Side-chain preferences of a minibinder against a bacterial LCCL domain-containing protein

A phenylalanine near the end of the target's first helix offers its ring to the binder, just beside a strand whose backbone is open to pairing. The target is a bacterial LCCL domain-containing protein, possibly a single domain of it, and the binder is a 64-residue minibinder. All structures and binding effects described here are computed predictions, and none is an experimental measurement.

Target sequence: MKVVQDLIAYFDRRGKLSRRQLKKLLDQNSVASEAPPNMHGLCEKIGAVYYFRITGVIEGQLWGTDIYSGDSALGAAAVHVGLLKPGKTGIFRVTVVTPPEKFPGTERNGVTSTEYGSYQYAWQLAAV

Starting binder sequence: HMMIEPMKLSENDYLALVILEDEKGNPHELFIGIELEGDDAYIYRVDRKKGEEAMEEYFEREAQ

Structure prediction before any mutation:
Amino acid sequence: MKVVQDLIAYFDRRGKLSRRQLKKLLDQNSVASEAPPNMHGLCEKIGAVYYFRITGVIEGQLWGTDIYSGDSALGAAAVHVGLLKPGKTGIFRVTVVTPPEKFPGTERNGVTSTEYGSYQYAWQLAAV
Amino acid sequence: HMMIEPMKLSENDYLALVILEDEKGNPHELFIGIELEGDDAYIYRVDRKKGEEAMEEYFEREAQ
């Protein structure tokens, strides 16, 4: 908390760094934003959060509505949930959530998702 | 603490999304501008609405 608050205050007053200090900050804290095609293998811990660059698509396997099964395509989910138009790119927060008892299939925003019963892994998207 | 790879807005200006995690694990999402000048870098918080607009413009330009 205190370290986070100090960094926020630093940014608010337009901090100055050398390029070397900036590089060190980036090297220590930067992560690649490239999204995987789906969340397979990433849903083991409920509450886990990821930030990805996602490009919207209308194709791909998708199960659920608003909450999607683990193997659901991230690009299709972003369009289906209404956060992104096809062909556009943005950064999204992906949160692993408690799976619902079933995943409803619907048609939304030009994307059709498939109904599925019980599945162990689920996630949802939010725009950053 | 985490930073999404900075987005190049112009020759000397970048936009970064910085995620700061507090002691309870709650994320604080900030848009941070980075302005390069010689051997110096100036960093500052960008208003969220302005950050979102700049990010949208960045991705639209990259799609060309």
């Amino acid at each position: 908390m205190k370290v986070v608050q100090d960094l926020i205050a630093y940014f608010d007053r337009r901090g100055k760094l050398s390029r070397r200090q900036l590089k060190k900050l980036l090297d220590q804290n930067s992560v690649a934003s490239e999204a995987p095609p789906n969340m397979h293998g990433l849903c083991e811990k409920i509450g886990a959060v990821y930030y990805f660059r996602i490009t919207g698509v209308i194709e791909g396997q998708l199960w659920g509505t608003d909450i999607y099964s683990g193997d659901s395509a991230l690009g299709a989910a972003a369009v289906h949930v209404g956060l992104l138009k096809p062909g556009k790119t943005g950064i999204f927060r992906v949160t692993v959530v408690t799976p619902p008892e079933k995943f409803p299939g619907t048609e939304r925003n030009g994307v059709t998702s498939t109904e599925y019963g019980s599945y162990q892994y689920a996630w949802q998207l939010a725009a950053v | 603490h985490m930073m999404i790879e900075p987005m190049k807005l112009s020759e000397n200006d970048y936009l970064a999304l910085v995620i700061l995690e507090d002691e309870k694990g709650n994320p604080h999402e900030l848009f941070i501008g980075i302005e390069l000048e010689g051997d110096d870098a100036y960093i500052y918080r960008v208003d969220r609405k302005k950050g979102e607009e700049a990010m949208e413009e960045y991705f639209e330009r990259e799609a060309q």

That phenylalanine is target F11, and binder I32 and I43 rest against it. The binder's fourth strand pairs with the backbone of target G15 and L17, while its second strand and helix lie over a surface that includes target Y51, I91 and V128. Each variant is made from, and compared with, the best design so far, called the template.

F59R, in the binder's helix, gives a much lower predicted affinity. The phenylalanine lies against target R53, T89, G90 and I91, whereas the arginine variant cannot be placed reliably on the target. Losing the ring and bringing a positive charge near target R53 probably both contribute.

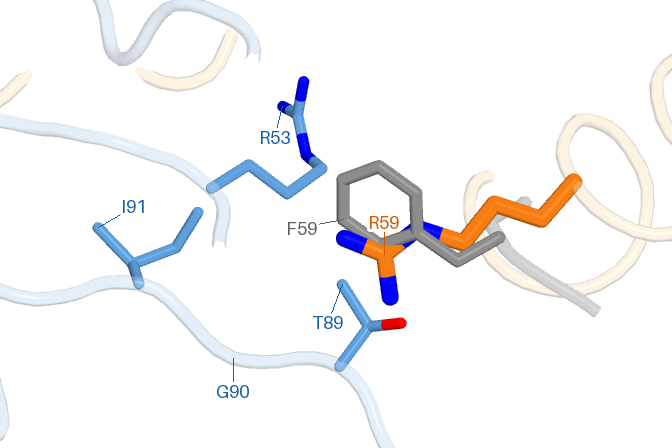
Binder mutation F59R, with the old side chain in gray, the new one in orange and target R53, T89, G90 and I91 in blue. The close-ups each come from a single predicted structure, whose polar contacts are dashed; the text counts only contacts that most of the models share.

With F59T at the same position, the design ranks lower. Again no dependable binding arrangement emerges. Threonine is uncharged, but it is short and polar, and presumably cannot cover the surface that the ring spans. The starting design remains the template.

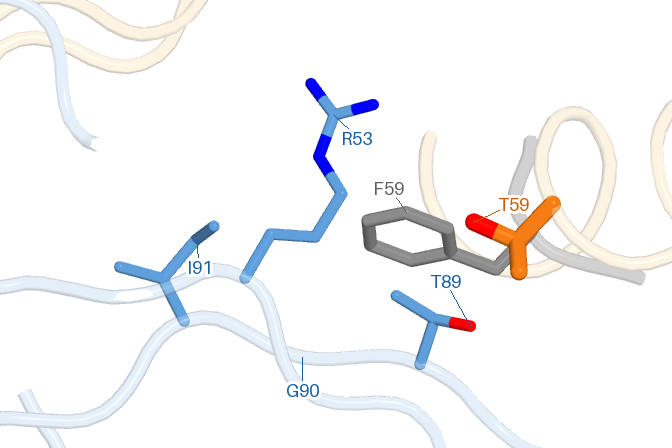
Binder F59T beside target R53, T89, G90 and I91.

The double mutation I19V/E52R comes out ahead in the prediction and becomes the template. On the second strand, valine keeps the contact that isoleucine makes with target Y51. In the helix, the glutamate only grazes target V128, while the arginine hydrogen-bonds to its backbone. Binder R48 gives up its own bond to that backbone and sits near the like-charged target R93. A positive side chain may suit the end of the target chain better than a negative one, but neither mutation is tested alone.

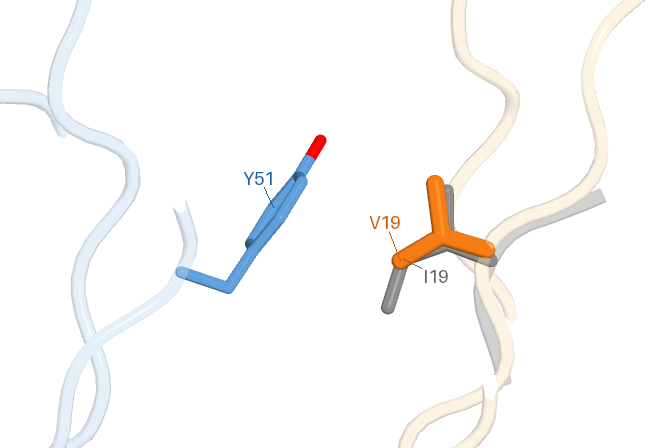
Binder I19V next to target Y51.

P27K, on the third strand, ranks higher and is carried forward. The proline scarcely reaches target Y51, and the lysine instead lies against target V49. The binder's N-terminal loop also rearranges: M2 leaves target Y51 and forms backbone hydrogen bonds with target N29 and S30, while binder M3 loses its contacts with target L26 and V31. The gain may reflect the longer side chain or the removal of proline's constraint on the strand.

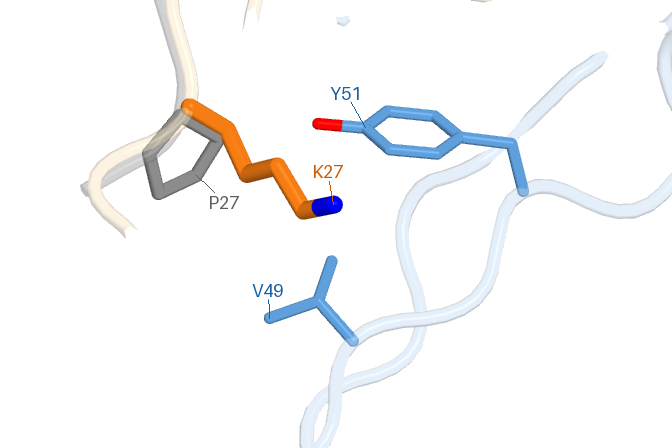
Binder P27K with target V49 and Y51.

Predicted affinity is far lower for R48A, in the helix. The arginine has only a marginal contact with target V128 in this template, and alanine makes no lasting contact at all. Elsewhere, binder M2 loses its hydrogen bond to target N29, and binder D22 parts from target M1. These modest changes do not explain so large a drop.

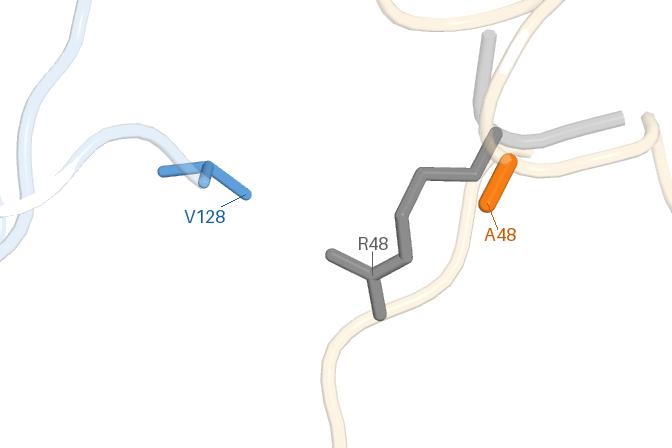
Binder R48A near target V128.

M55N, further along the helix, comes out far behind in the prediction. Methionine rests on target I91, and with asparagine the model finds no convincing placement for the binder. A short polar amide is probably a poor partner for that hydrophobic side chain.

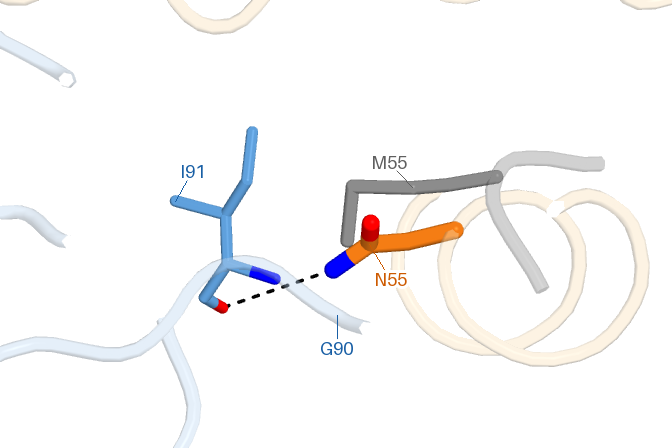
Binder M55N opposite target G90 and I91.

M55V also ranks much lower. Valine keeps a contact with target I91, but the binder's N-terminal loop shifts: M2 lets go of target N29 and S30, while binder I4, P6 and M7 meet target A32, L26 and I91, respectively. Together, the two substitutions suggest that hydrophobicity alone is insufficient here and that methionine's reach and flexibility matter.

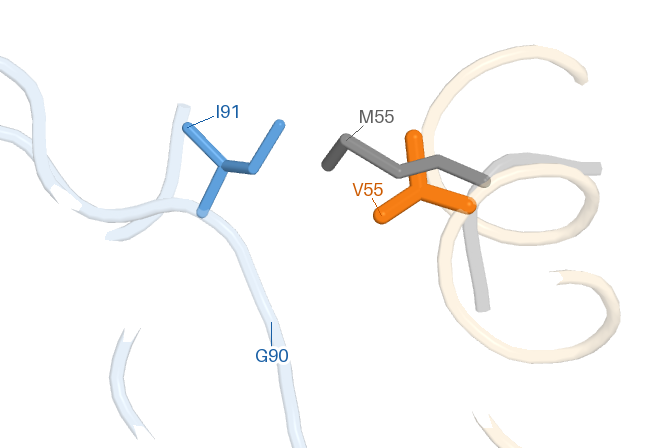
Binder M55V opposite target G90 and I91.

For A41I/R45N, both on the fourth strand, predicted affinity is much lower. Isoleucine still touches target L22 but lacks the alanine's backbone hydrogen bond with target L17. Asparagine keeps neither the arginine's salt bridge to target D12 nor its backbone bond with target F11. The whole binder shifts on the target. Disrupted strand pairing is a plausible cause, although the cost cannot be divided between the mutations.

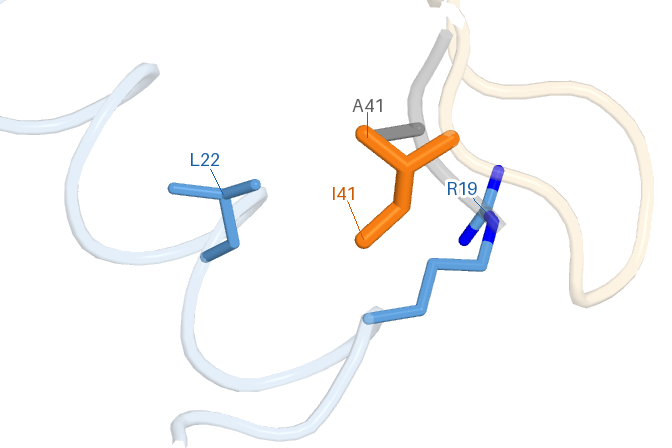
Binder A41I with target R19 and L22, the old binder laid onto the new pose.

L17F, on the binder's second strand, has a higher predicted affinity and joins the template. Leucine contacts target I91 and V128, and phenylalanine keeps both while extending to target Y51. The larger ring probably fills this hydrophobic patch more completely. The N-terminal loop changes partners too, as binder M2 leaves target N29 and S30 to pair with the backbone of target E34, and binder I4 pairs with that of target A32.

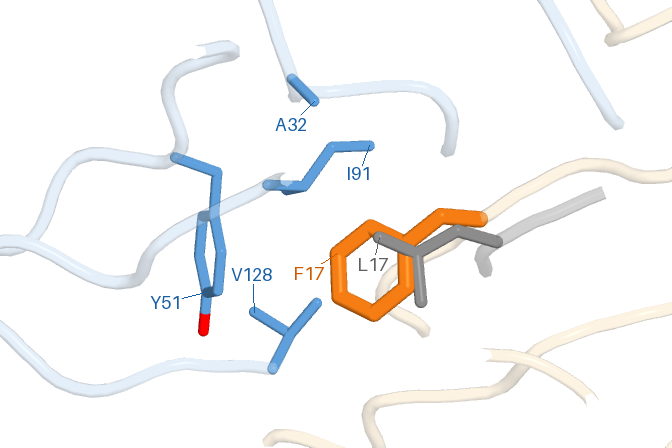
Binder L17F among target A32, Y51, I91 and V128.

The fourth-strand variant Y44K ranks lower. Both tyrosine and lysine lie against target R14, but an aromatic ring can stack on arginine, whereas lysine brings a like charge, which may account for the loss. Binder K27 regains target V49, while binder L30 and I34 lose touch with target I8 and L26.

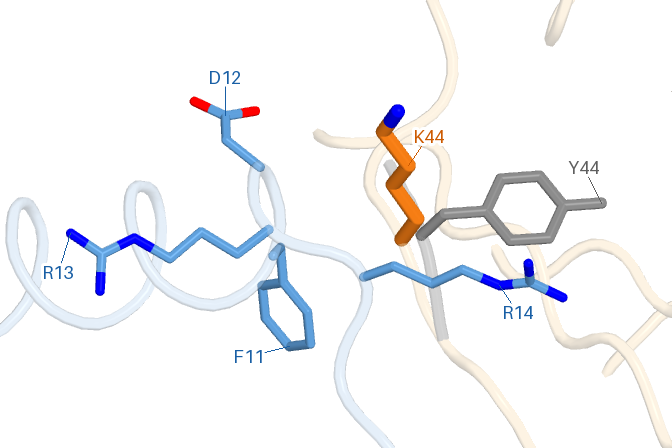
Binder Y44K alongside target F11, D12, R13 and R14.

A41S falls far behind in the prediction. The alanine pairs with the backbone of target L17 and sets its methyl group against target L22, and the serine variant has no well-defined bound position. A hydroxyl may be costly to bury beside that leucine. The earlier isoleucine variant is consistent with a need for a small nonpolar residue, though it carries a second mutation.

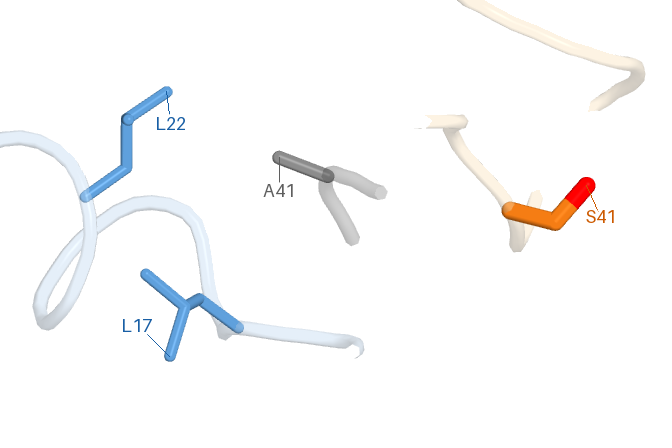
Binder A41S with target L17 and L22, the variant laid onto the earlier design's pose.

Combining a second-strand and a helix mutation, D13A/F59R ranks far lower. Binder position 13 makes no stable contact as either aspartate or alanine. R59 touches target G90 and hydrogen-bonds to the backbone of target I91, but the ring's contacts with target R53 and T89 are gone and the binder is displaced. Because F59R alone is very costly in the starting design, it is the likelier cause.

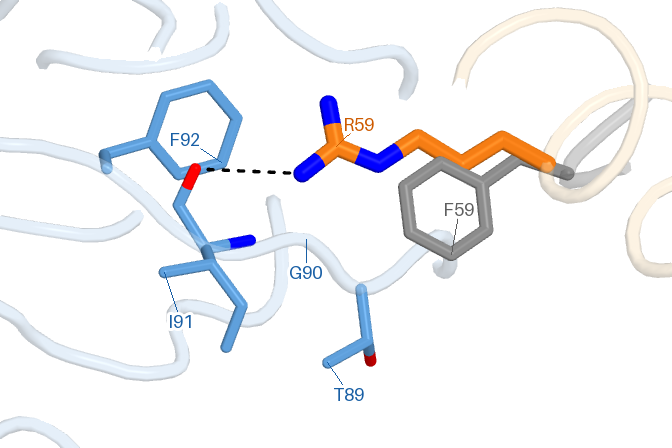
Binder F59R with target T89, G90, I91 and F92, the old binder laid onto the new pose.

L36E/D39W yields a much lower predicted affinity. In the template, L36 on the third strand leans on target R19, and D39 in the following loop pairs with the backbone of the same residue. The variant's placement is too uncertain to assign contacts. Lost nonpolar packing or a bulky indole in a short turn could be responsible, and the two cannot be separated.

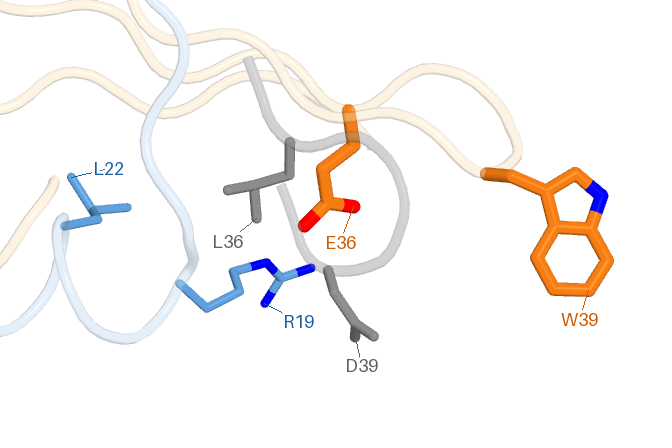
Binder L36E/D39W with target R19 and L22, the variant laid onto the earlier design's pose.

The pair F17W/D40S comes out far behind in the prediction. Binder F17 sits among target Y51, I91 and V128, and binder D40, on the fourth strand, forms a salt bridge with target K16. No trustworthy complex is obtained once both are replaced. Tryptophan may be too large for the patch, and serine cannot supply the charge pair, but either could dominate.

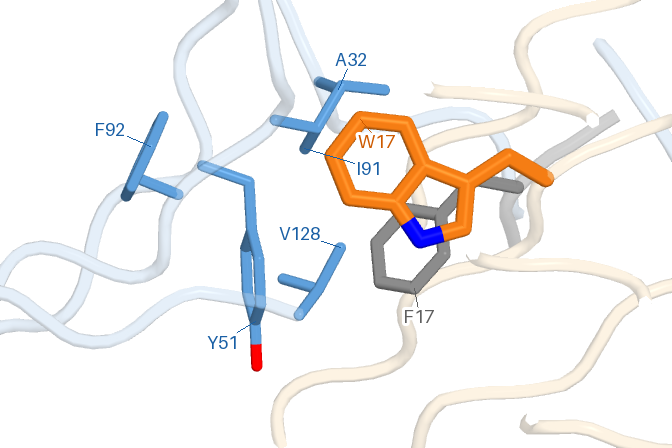
Binder F17W with target A32, Y51, I91, F92 and V128, the variant laid onto the earlier design's pose.

Predicted affinity is lower with E60W, near the end of the helix. Glutamate lies along target K88 and forms a salt bridge with it, whereas tryptophan only brushes the lysine. Binder M2 and V19 also lose their backbone bonds with target E34 and N29. Complementary charge appears more useful here than added bulk.

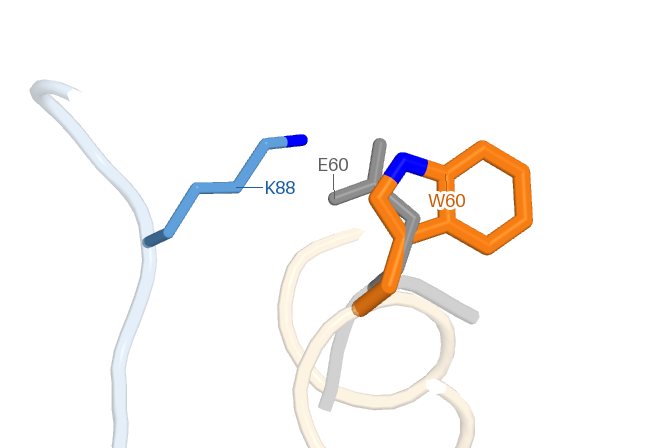
Binder E60W next to target K88.

F59L ranks lower than the template. Of the ring's partners, target R53, T89, G90 and I91, leucine retains only T89, and binder E60 no longer packs against target K88. Even a sizeable hydrophobic side chain seems unable to replace the broad, flat face of phenylalanine.

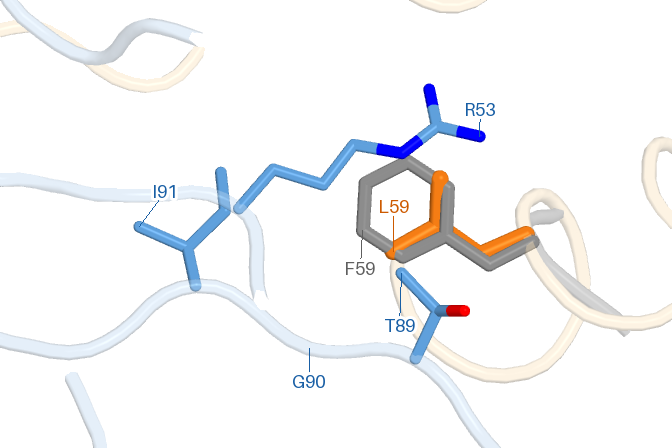
Binder F59L beside target R53, T89, G90 and I91.

In the N-terminal loop, M3F comes out behind in the prediction. Methionine skims target S30, A32 and S33, while phenylalanine settles on target V31. Binder I43 gains target Y10, but binder H28 and I34 lose target I8 and L26. Those distant losses may outweigh the local gain, though the contacts give no clear explanation.

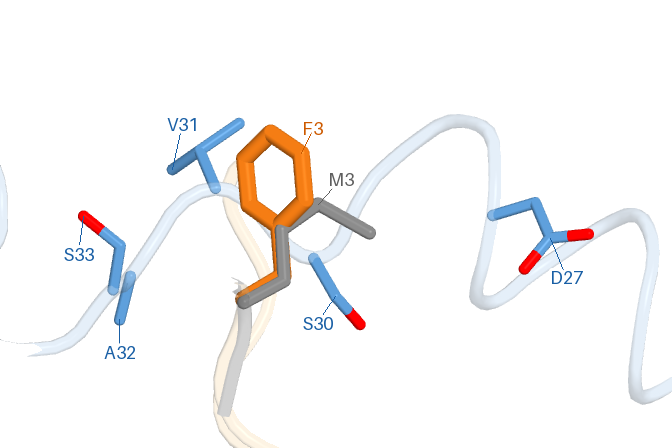
Binder M3F near target D27, S30, V31, A32 and S33.

The best design overall carries L17F/I19V/P27K/E52R. It ranks far higher than the starting binder, and its interface is predicted with confidence.

Final binder sequence: HMMIEPMKLSENDYLAFVVLEDEKGNKHELFIGIELEGDDAYIYRVDRKKGREAMEEYFEREAQ

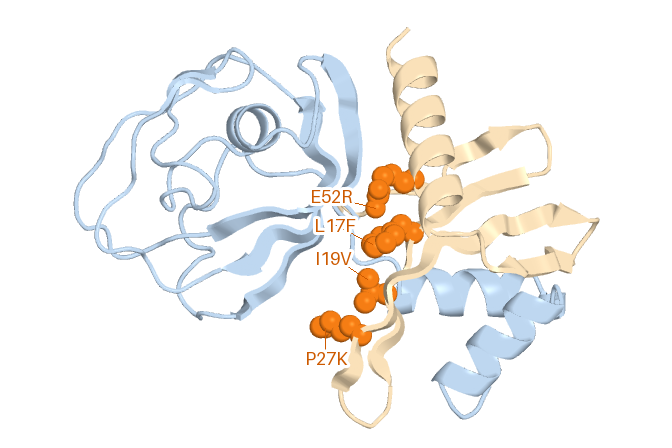
The whole final complex, with the target in pale blue, the binder in pale orange and the side chains of L17F/I19V/P27K/E52R as orange spheres.

The predictions favor a binder that surrounds target I91 with well-fitted hydrophobic side chains: phenylalanine at binder position 17, methionine at 55 and phenylalanine at 59. They also favor a fourth strand that pairs with the backbone of target G15 and L17, with a small nonpolar alanine at binder position 41 facing target L22, and with binder I32 and I43 covering target F11. Around these regions, the preferred design matches charges, setting binder D40, R45 and E60 against target K16, D12 and K88, although only E60 is tested alone. It keeps tyrosine at binder position 44, arginine at 48 and lysine at 27, and takes V19 and R52 as a pair.

The predictions disfavor shorter or polar residues at binder positions 55 and 59, a positive charge facing target R53 or R14, a hydroxyl at binder position 41 and truncation of binder R48. Added aromatic bulk is favored only where it appears to fit, as phenylalanine does at binder position 17, and the rings tried at positions 3 and 60 both lower predicted affinity.